# Variants of an antibody Fv against an HxlR family transcriptional regulator

The surface covered by this Fv belongs to an HxlR family transcriptional regulator from Pseudomonadota. It centres on a loop bearing both acidic and basic side chains, bordered by strands and by helices that mix arginines with nonpolar residues. All structures and binding outcomes described here are computed, not measured.

Target sequence: MTAGQKCPVETTVDVTGGKWKPMIIYRLLDGPRRFGELRRLVGDPSQRSLTMQLRELEADGIVDREVFAEVPPRVEYSLTPFGQTLAPVLIAMRDWGIAFQKRRSQSEACLR

Starting design: VH: QITLKESGPTLVKPTQTLTLTCTFSGFSLSTNKVKVSWIRQPPGKALEWLASITGYNVKVYNPSLKSRLTVTKDTSKNQVVLTMTNMDPVDTATYYCARNYRYRFDYWGQGTLVTVSS VL: DIQMTQSPSSLSTSVGDRVTITCRASQDIDEEVAWYQQKPGKAPKLLIYDASNLASGVASRFSGSGSGTDFTFTISSLQPEDVATYFCQQSLELRKTFGQGTKLEIK

Predicted structure:
């Protein structure tokens, strides 16, 4: 690797990681959402925080922002074509999380 | 005019593989806003979602059936193909393909009844 | 998985009556509910999306409301052509799940 290149796993974490970004991407896997919908679905981050997260995802080419000419204007967020390629990554994270939760439950059941 | 139509065998023997083709028109999978989905309905029972596929080859499967399902597409033919392995009589159902748009199924094919029996 | 439980399982009422069908989600799904009409031998038809939005070409006598876990579908004045099975669908999770349906008949 040349100087300044990251391990690809680290790159993925930088783009998709943090408190809010994984859930934002996950909630957009199935289609576009408006700001208010998305805010509620990811756990009510502050408006400033969600705006910043969405701008970062947009700058990284993961999220598209579309403005519809209405009164008031309607704004929708969706995954770009490249952003949609993260679907297997997010689904694998969920599947692993489910397996981990079951492992904990089975351990607890044995102790009873 | 958005239409979808299912085609394939109507009778399958247990353990065989079912292959169904959805041919659609009036929309394209080249956008990131629509998917094609497969949904089945056993006689007198609730609908069950099976799989979805996007124009960017992103595939999502019902976890309870994931090991038996494969969905593929041919964008040039406006076709999506479902393959379901190891068929059993409990898989007897009407199989639908539908357009998945913004989290709902806004256009459906007429459905095809697939009977699984010896 | 998100389970959708409908009530009632069947309903018989008169033309012109107000019909109410409810759907309960096993967890908070915000407004992520769609409602479908299915006539015997036919594919489902989308009526309502996002809990309260009327799909294109659907008669105004159909409506929906609710958020969180409790959702209501209403026909303001039942017409003969409304005899069908109606069911809800949660649209929040990638695995779409449907209610078991409510069969609507006319007395």
């Amino acid at each position: 690797m040349t100087a300044g290149q990251k391990c690809p796993v680290e790159t993925t974490v930088d783009v998709t990681g943090g408190k809010w970004k994984p859930m934002i991407i996950y909630r957009l896997l199935d289609g576009p959402r408006r700001f208010g919908e998305l805010r509620r679905l990811v756990g009510d981050p502050s408006q400033r925080s969600l705006t910043m997260q969405l701008r970062e995802l947009e700058a990284d080419g993961i999220v598209d922002r579309e403005v519809f000419a209405e009164v008031p204007p309607r704004v929708e967020y969706s995954l770009t074509p490249f952003g949609q390629t993260l679907a297997p990554v997010l689904i694998a994270m969920r599947d692993w999380g489910i397996a981990f939760q079951k492992r904990r439950s089975q351990s607890e059941a044995c102790l009873r | 005019q958005i239409t979808l139509k299912e085609s394939g065998p109507t009778l399958v023997k247990p353990t065989q593989t079912l292959t169904l083709t959805c041919t659609f028109s009036g929309f394209s999978l080249s956008t990131n806003k629509v998917k094609v989905s497969w949904i089945r309905q056993p006689p007198g029972k609730a609908l069950e979602w099976l799989a979805s596929i996007t124009g960017y080859n992103v595939k999502v499967y019902n976890p309870s059936l994931k090991s038996r399902l494969t969905v593929t597409k041919d964008t040039s033919k406006n076709q999506v193909v479902l393959t379901m392995t190891n068929m059993d009589p409990v898989d007897t159902a009407t199989y639908y393909c539908a357009r998945n748009y913004r989290y709902r199924f806004d256009y459906w094919g007429q459905g095809t009844l697939v009977t699984v029996s010896s | 998985d998100i389970q959708m439980t409908q009530s009632p399982s069947s309903l018989s009422t008169s033309v012109g009556d107000r019909v109410t069908i409810t759907c309960r989600a096993s967890q908070d799904i915000d407004e992520e509910v769609a409602w479908y009409q299915q006539k015997p031998g036919k594919a489902p038809k989308l009526l309502i999306y996002d809990a309260s939005n009327l799909a294109s070409g659907v008669a105004s006598r159909f409506s929906g409301s609710g958020s969180g876990t409790d959702f209501t579908f209403t026909i303001s004045s039942l017409q003969p052509e409304d005899v069908a099975t109606y069911f809800c669908q949660q649209s929040l999770e990638l695995r779409k799940t449907f209610g078991q349906g409510t069969k609507l008949e006319i007395k």

Numbering is sequential along each chain and follows no antibody scheme. Binder residues are marked VH or VL, and unmarked residues belong to the target.

In the starting model, VH K35 and VL K96 form salt bridges with D30 of the central loop, while CDR-H3 covers the stretch from D30 to R33. Acidic VL residues face R27, R33, R40 and R94, and CDR-H2 lies along P81, Q84 and I91. This design is the first running best.

(1) The interface after VL L94I is predicted to be about as stable as before. In CDR-L3, the leucine rests against Y26, L29, D30 and I91. Isoleucine loses the contact with D30 but keeps the hydrophobic partners, which suggests that this patch accepts either branching pattern. The change is not kept.

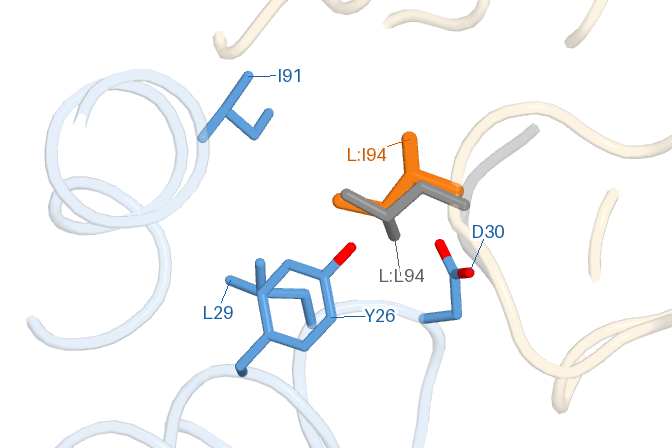
VL L94I beside Y26, L29, D30 and I91, with the old side chain in gray, the new one in orange and target residues in blue. Here and below, any dashes link polar atoms that lie close in one sampled model; the text counts only contacts that most of the models share.

(2) Under VH Y56L + VH R102V + VL L94W, the interface is expected to become far weaker. The mutant cannot be placed reliably on the target, so its contacts are unknown. Previously, VH Y56 touched P81, VH R102 met P32 and paired with E76, and VL L94 occupied the hydrophobic patch. Valine cannot form a salt bridge and tryptophan may be too bulky, but no single change can be blamed. The starting design stays.

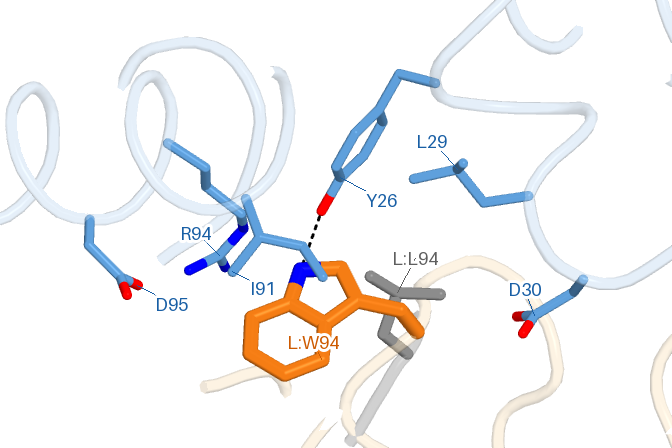
VL L94W with target residues Y26, L29, D30, I91, R94 and D95.

(3) In predicted binding, the VH R102Y mutant is improved. The CDR-H3 arginine pairs with E76 but also lies near the like charge of R74. Tyrosine keeps the contact with P32, lies against E76 and hydrogen-bonds to it, so a neutral ring probably satisfies the acid while avoiding repulsion from R74. Nearby, VH K35 gains a hydrogen bond to the D30 backbone, and VH Y103 loses its bond to the R27 backbone. This mutant becomes the running best.

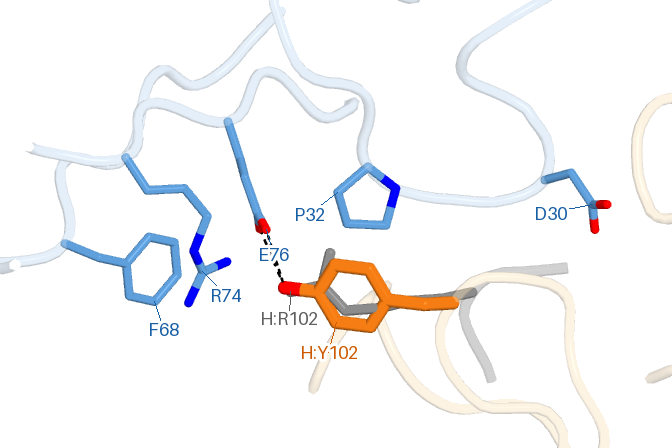
VH R102Y with target residues D30, P32, F68, R74 and E76.

(4) When VH V58L + VH Y102R + VH Y103R is introduced into the running best, predicted binding is greatly improved. In CDR-H2, VH L58 touches A87 where valine touched Q84. In CDR-H3, VH R103 keeps the tyrosine's hydrogen bonds to the G31 and P32 backbone and also reaches the D30 backbone, although it gives up a hydrogen bond to R33 and brings a like charge near that residue. Arginine is well suited to donating to a run of backbone carbonyls. VH K35 loses its bond to the D30 backbone, and VH R102 resumes its original contacts. Since that reversal undoes the gain of mutant 3, the benefit presumably comes from VH V58L, VH Y103R or both. All three changes are carried forward.

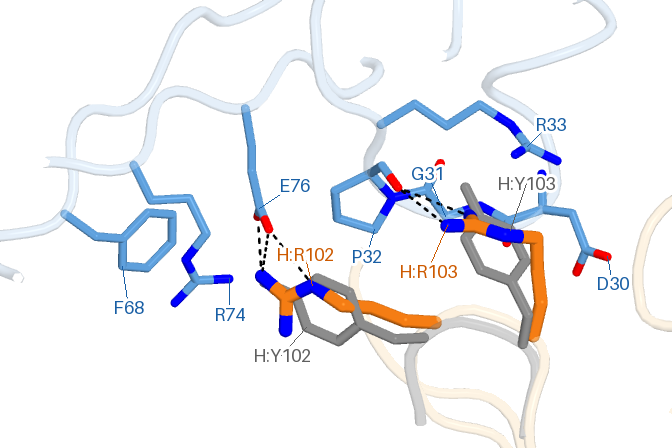
VH Y103R and VH Y102R with the target loop from D30 to R33, and F68, R74 and E76.

(5) As a variant of the running best, VH Y56F is modelled as a roughly equally effective binder. The CDR-H2 tyrosine lies against P81 and Q84, whereas phenylalanine touches only P81. The hydroxyl and the Q84 contact therefore seem to add little. Tyrosine is retained.

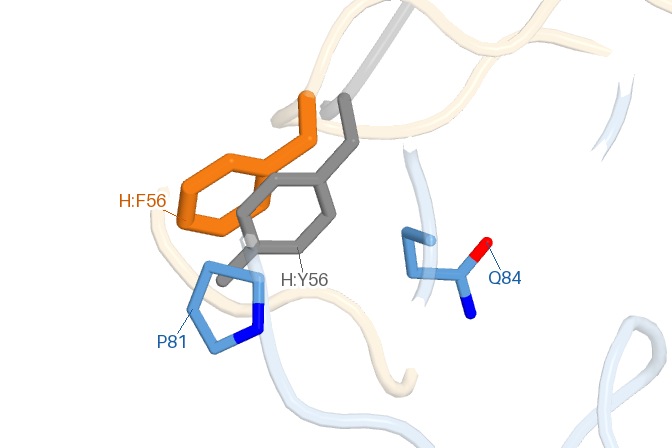
VH Y56F with target residues P81 and Q84.

(6) The interface after VH R102Y + VH R103N + VL S91Q is predicted to be far less stable. VH Y102 meets P32 and hydrogen-bonds to E76, much as in mutant 3, and VL position 91 only grazes D30 and R33 with either side chain. VH N103 still touches D30 but loses the arginine's backbone hydrogen bonds and its contact with R33. Elsewhere, VL L92 leaves L41, while VL E93 gains contacts with Y26 and R94. The short reach of asparagine is a likely cause of the decline, though it is not tested alone. The mutant is set aside.

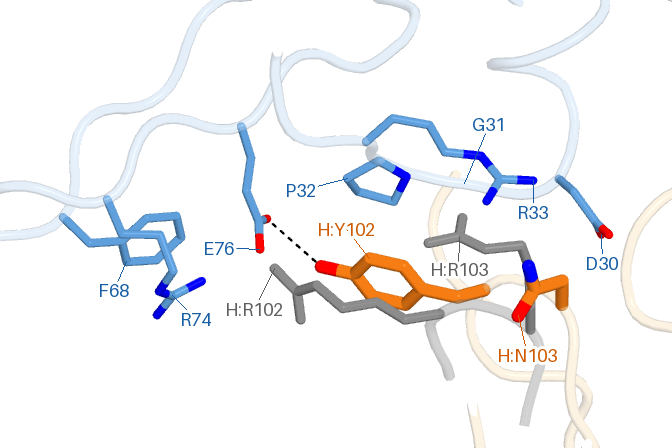
VH R103N and VH R102Y with the target loop from D30 to R33, and F68, R74 and E76.

(7) Under VH L58I, the interface is expected to become neither clearly stronger nor weaker. Isoleucine touches Q84 in place of A87. VH Y56 loses its contact with Q84 and VL D30 no longer rests against R40, while VL E93 gains a salt bridge to R94. These shifts may offset one another, and leucine stays.

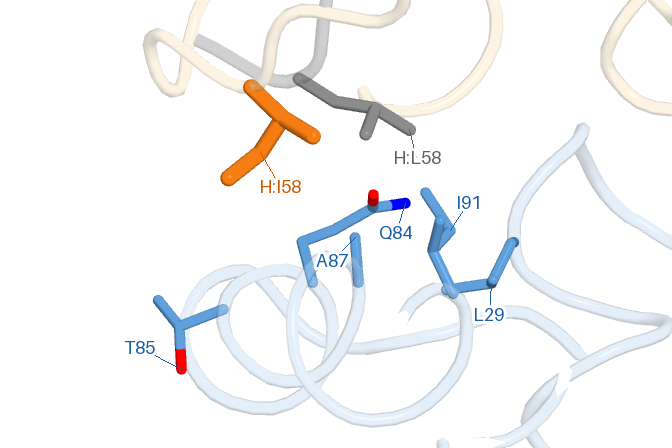
VH L58I with target residues L29, Q84, T85, A87 and I91.

(8) In predicted binding, the VH S30T + VH K35S + VL E32A mutant is severely impaired. Serine and alanine remove the salt bridges from VH K35 to D30 and from VL E32 to R33, and VH T30 adds only a glancing contact with Q84. The Fv shifts on the target: VH Y56 moves from P81 to A87, VH L58 reaches L29 and I91, and the links from VH N32 to the L79 backbone and from VH K33 to E66 disappear. Charge pairing with the central loop plausibly holds the Fv in position, although the individual contributions are unresolved. None of the changes is kept.

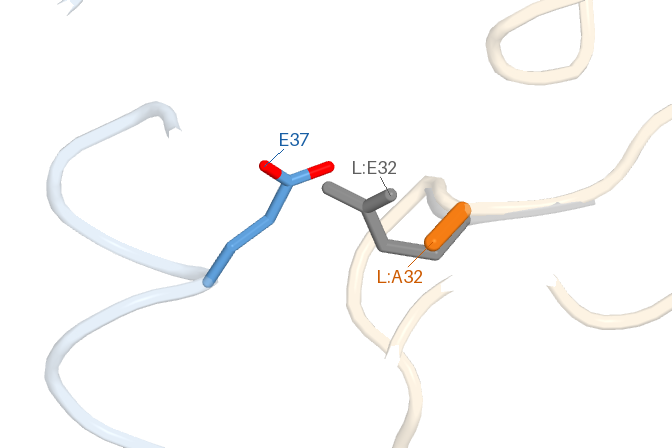
VL E32A near target residue E37, with the old binder laid onto the new pose.

(9) When VH R102Y is introduced into the running best, computed binding is improved. As in mutant 3, tyrosine lies against P32 and E76, trades the salt bridge for a hydrogen bond and removes a positive charge near R74. CDR-H1 also rearranges: VH N32 leaves the L79 backbone to hydrogen-bond with Q84 and the backbone of L28 and L29, and VH K33 loses its salt bridge to E66. The change thus helps beside either VH Y103 or VH R103, which points to the other two changes as the source of the loss in mutant 6. It is carried forward.

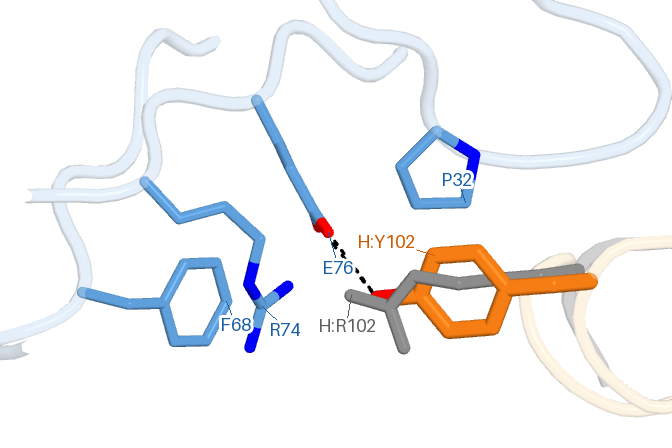
VH R102Y with target residues P32, F68, R74 and E76.

(10) As a variant of the new running best, VH Y56F is predicted to bind about equally well. Here both rings contact P81 and Q84. VH N32 and VH K33 return to their earlier partners, L79 and E66, and VH L58 touches A87. The hydroxyl again appears dispensable, and the two arrangements of CDR-H1 seem comparable. The running best is unchanged.

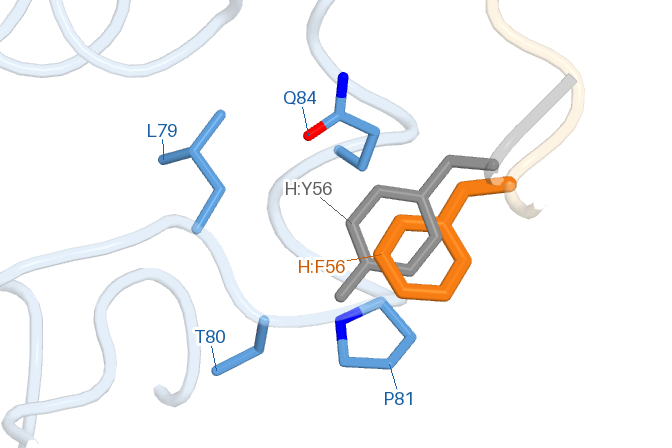
VH Y56F with target residues L79, T80, P81 and Q84.

(11) The interface after VL L92E is predicted to be far less stable. The CDR-L3 leucine sits against R27 and L41. Glutamate still touches L41 and forms a salt bridge with R27, but neighbouring VL E93 loses its own bridge to that arginine, and VL D30 loses contact with L41. The new acid apparently just displaces an existing partner, while putting charge against a nonpolar residue in an already acidic part of the binder. Leucine is retained.

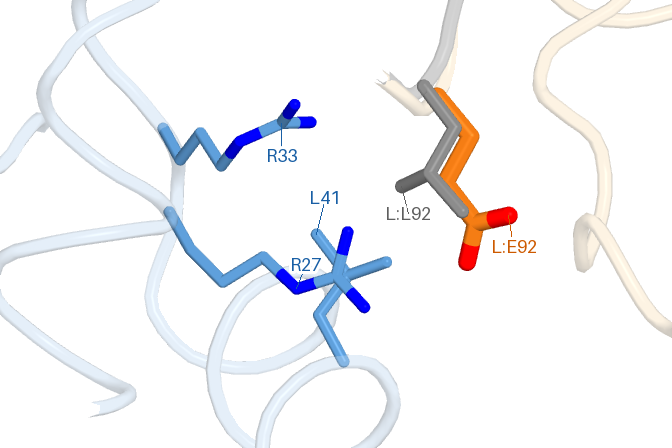
VL L92E with target residues R27, R33 and L41.

(12) Under VH Y102L + VL L92I + VL R95N, the interface is expected to become weaker. VH L102 keeps the contact with P32 but no longer engages E76. VL I92 stays against L41 and now meets R27 through a hydrogen bond from its own backbone. VL N95 brushes R94, where arginine had no consistent partner. VH N32 also loses its hydrogen bonds to L28, L29 and Q84. The lost polar contacts could account for the decline, but the three changes are not separated. The mutant is set aside.

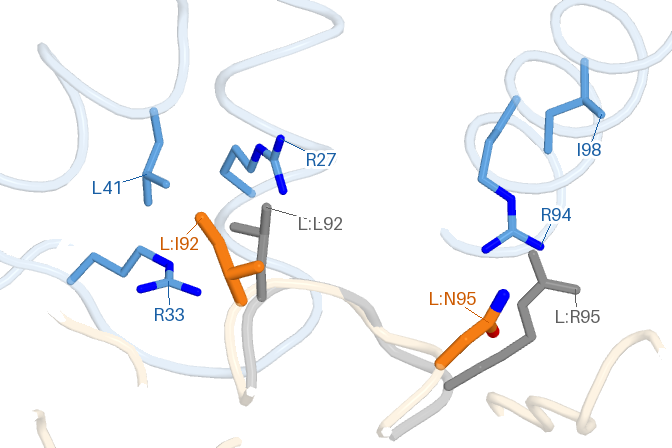
VL L92I and VL R95N with target residues R27, R33, L41, R94 and I98.

(13) In predicted binding, the VH N32S + VH Y102R + VL K96Y mutant is severely impaired. No dependable model of this complex emerges, so only the former contacts can be interpreted. The changes replace the asparagine bonded to L28, L29 and Q84, restore the less favourable arginine near R74, and remove a lysine paired with D30. Losing that charge pair may matter, as suspected in mutant 8, but its share is unknown. The running best stands.

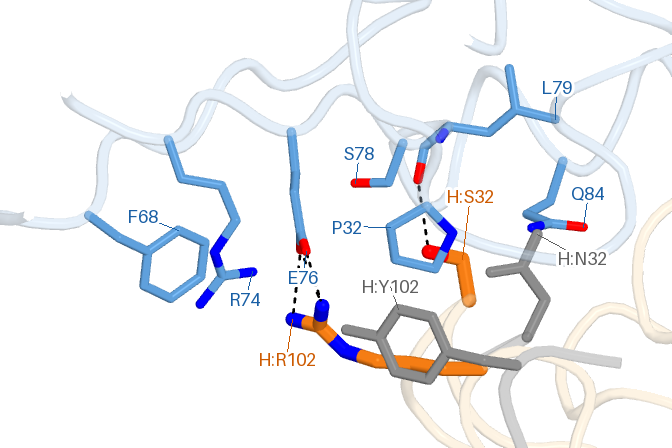
VH N32S and VH Y102R with target residues including P32, R74, E76, L79 and Q84.

(14) When VH K33V is introduced into the running best, predicted binding is left essentially unchanged. In this background the CDR-H1 lysine lies against P32 without pairing with E66. Valine supplies the same contact, and VH K35 gains a hydrogen bond to the D30 backbone. A charge therefore seems unnecessary at VH position 33. The change is not adopted.

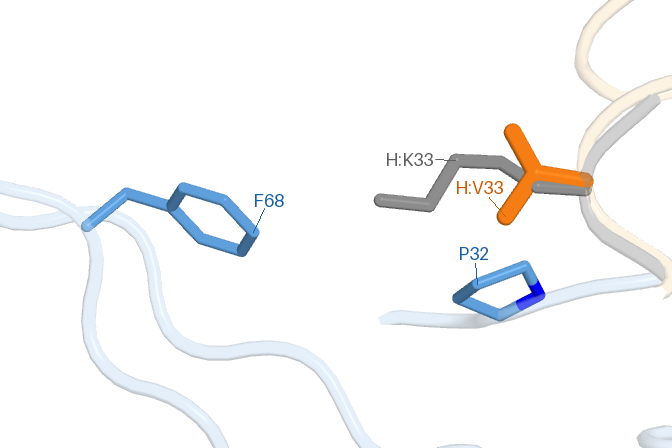
VH K33V with target residues P32 and F68.

(15) As a variant of the running best, VH N32S + VH K35S + VH N100S is modelled as a weaker binder. VH S32 makes none of the asparagine's hydrogen bonds, and VH S35 only skims D30 where lysine formed a salt bridge. VH position 100 has no lasting contact with the target before or after. VH L58 gains contact with A87, while VL L94 loses I91. The serines in CDR-H1 probably cannot replace the lost polar interactions, although an indirect effect of VH N100S is not excluded. The mutant is not kept.

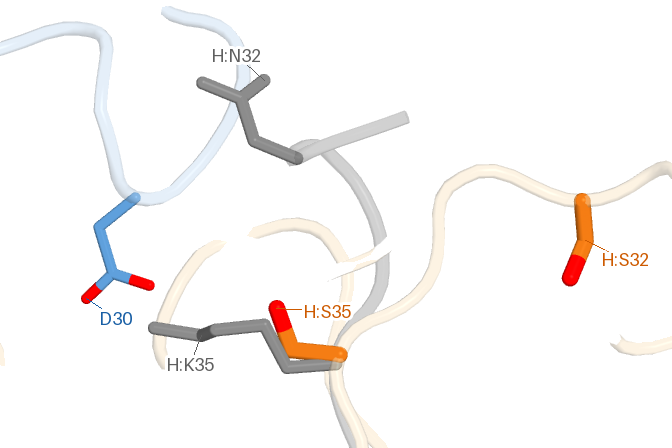
VH N32S and VH K35S with target residue D30, the old binder being laid onto the new pose.

The best design overall is mutant 9, which differs from the start by VH V58L + VH R102Y + VH Y103R. Its interface is modelled with confidence, and it is predicted to bind far better than the starting design.

Final design: VH: QITLKESGPTLVKPTQTLTLTCTFSGFSLSTNKVKVSWIRQPPGKALEWLASITGYNLKVYNPSLKSRLTVTKDTSKNQVVLTMTNMDPVDTATYYCARNYYRRFDYWGQGTLVTVSS VL: DIQMTQSPSSLSTSVGDRVTITCRASQDIDEEVAWYQQKPGKAPKLLIYDASNLASGVASRFSGSGSGTDFTFTISSLQPEDVATYFCQQSLELRKTFGQGTKLEIK

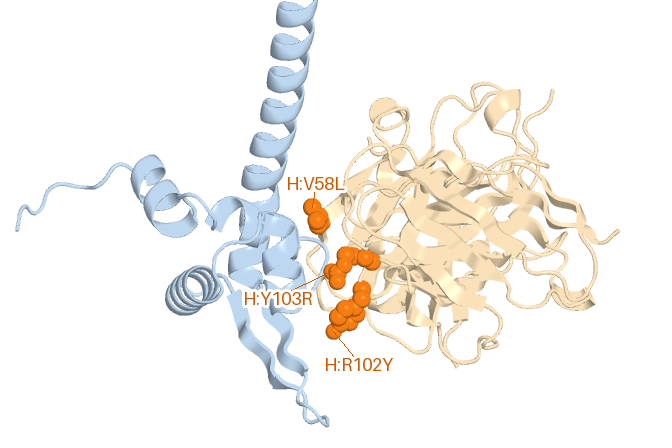
The whole final complex, with the target in pale blue, the binder in pale orange and the side chains that differ from the start as orange spheres.

Against this target, the predictions favour a binder that grips the loop from D30 to R33 by both its backbone and its charges. The clearest preference is at VH position 102, for a neutral tyrosine that covers P32 and hydrogen-bonds to E76 without repelling R74. The favoured design also has a long hydrogen-bond donor, VH R103, along the loop backbone, the lysines VH K35 and VL K96 at D30, an acid, VL E32, opposite R33, and a polar amide at VH N32. Support for these comes only from combined changes.

Around the loop, the models favour medium-sized aliphatic side chains: leucine at VL position 92 against R27 and L41, and leucine or isoleucine at VL position 94 and VH position 58. VH position 56 accepts tyrosine or phenylalanine against P81, and VH position 33 accepts lysine or valine. The predictions argue against an extra acid at VL position 92, even though it forms a salt bridge, and more tentatively against shortening VH R103 or removing the charged partners of D30 and R33.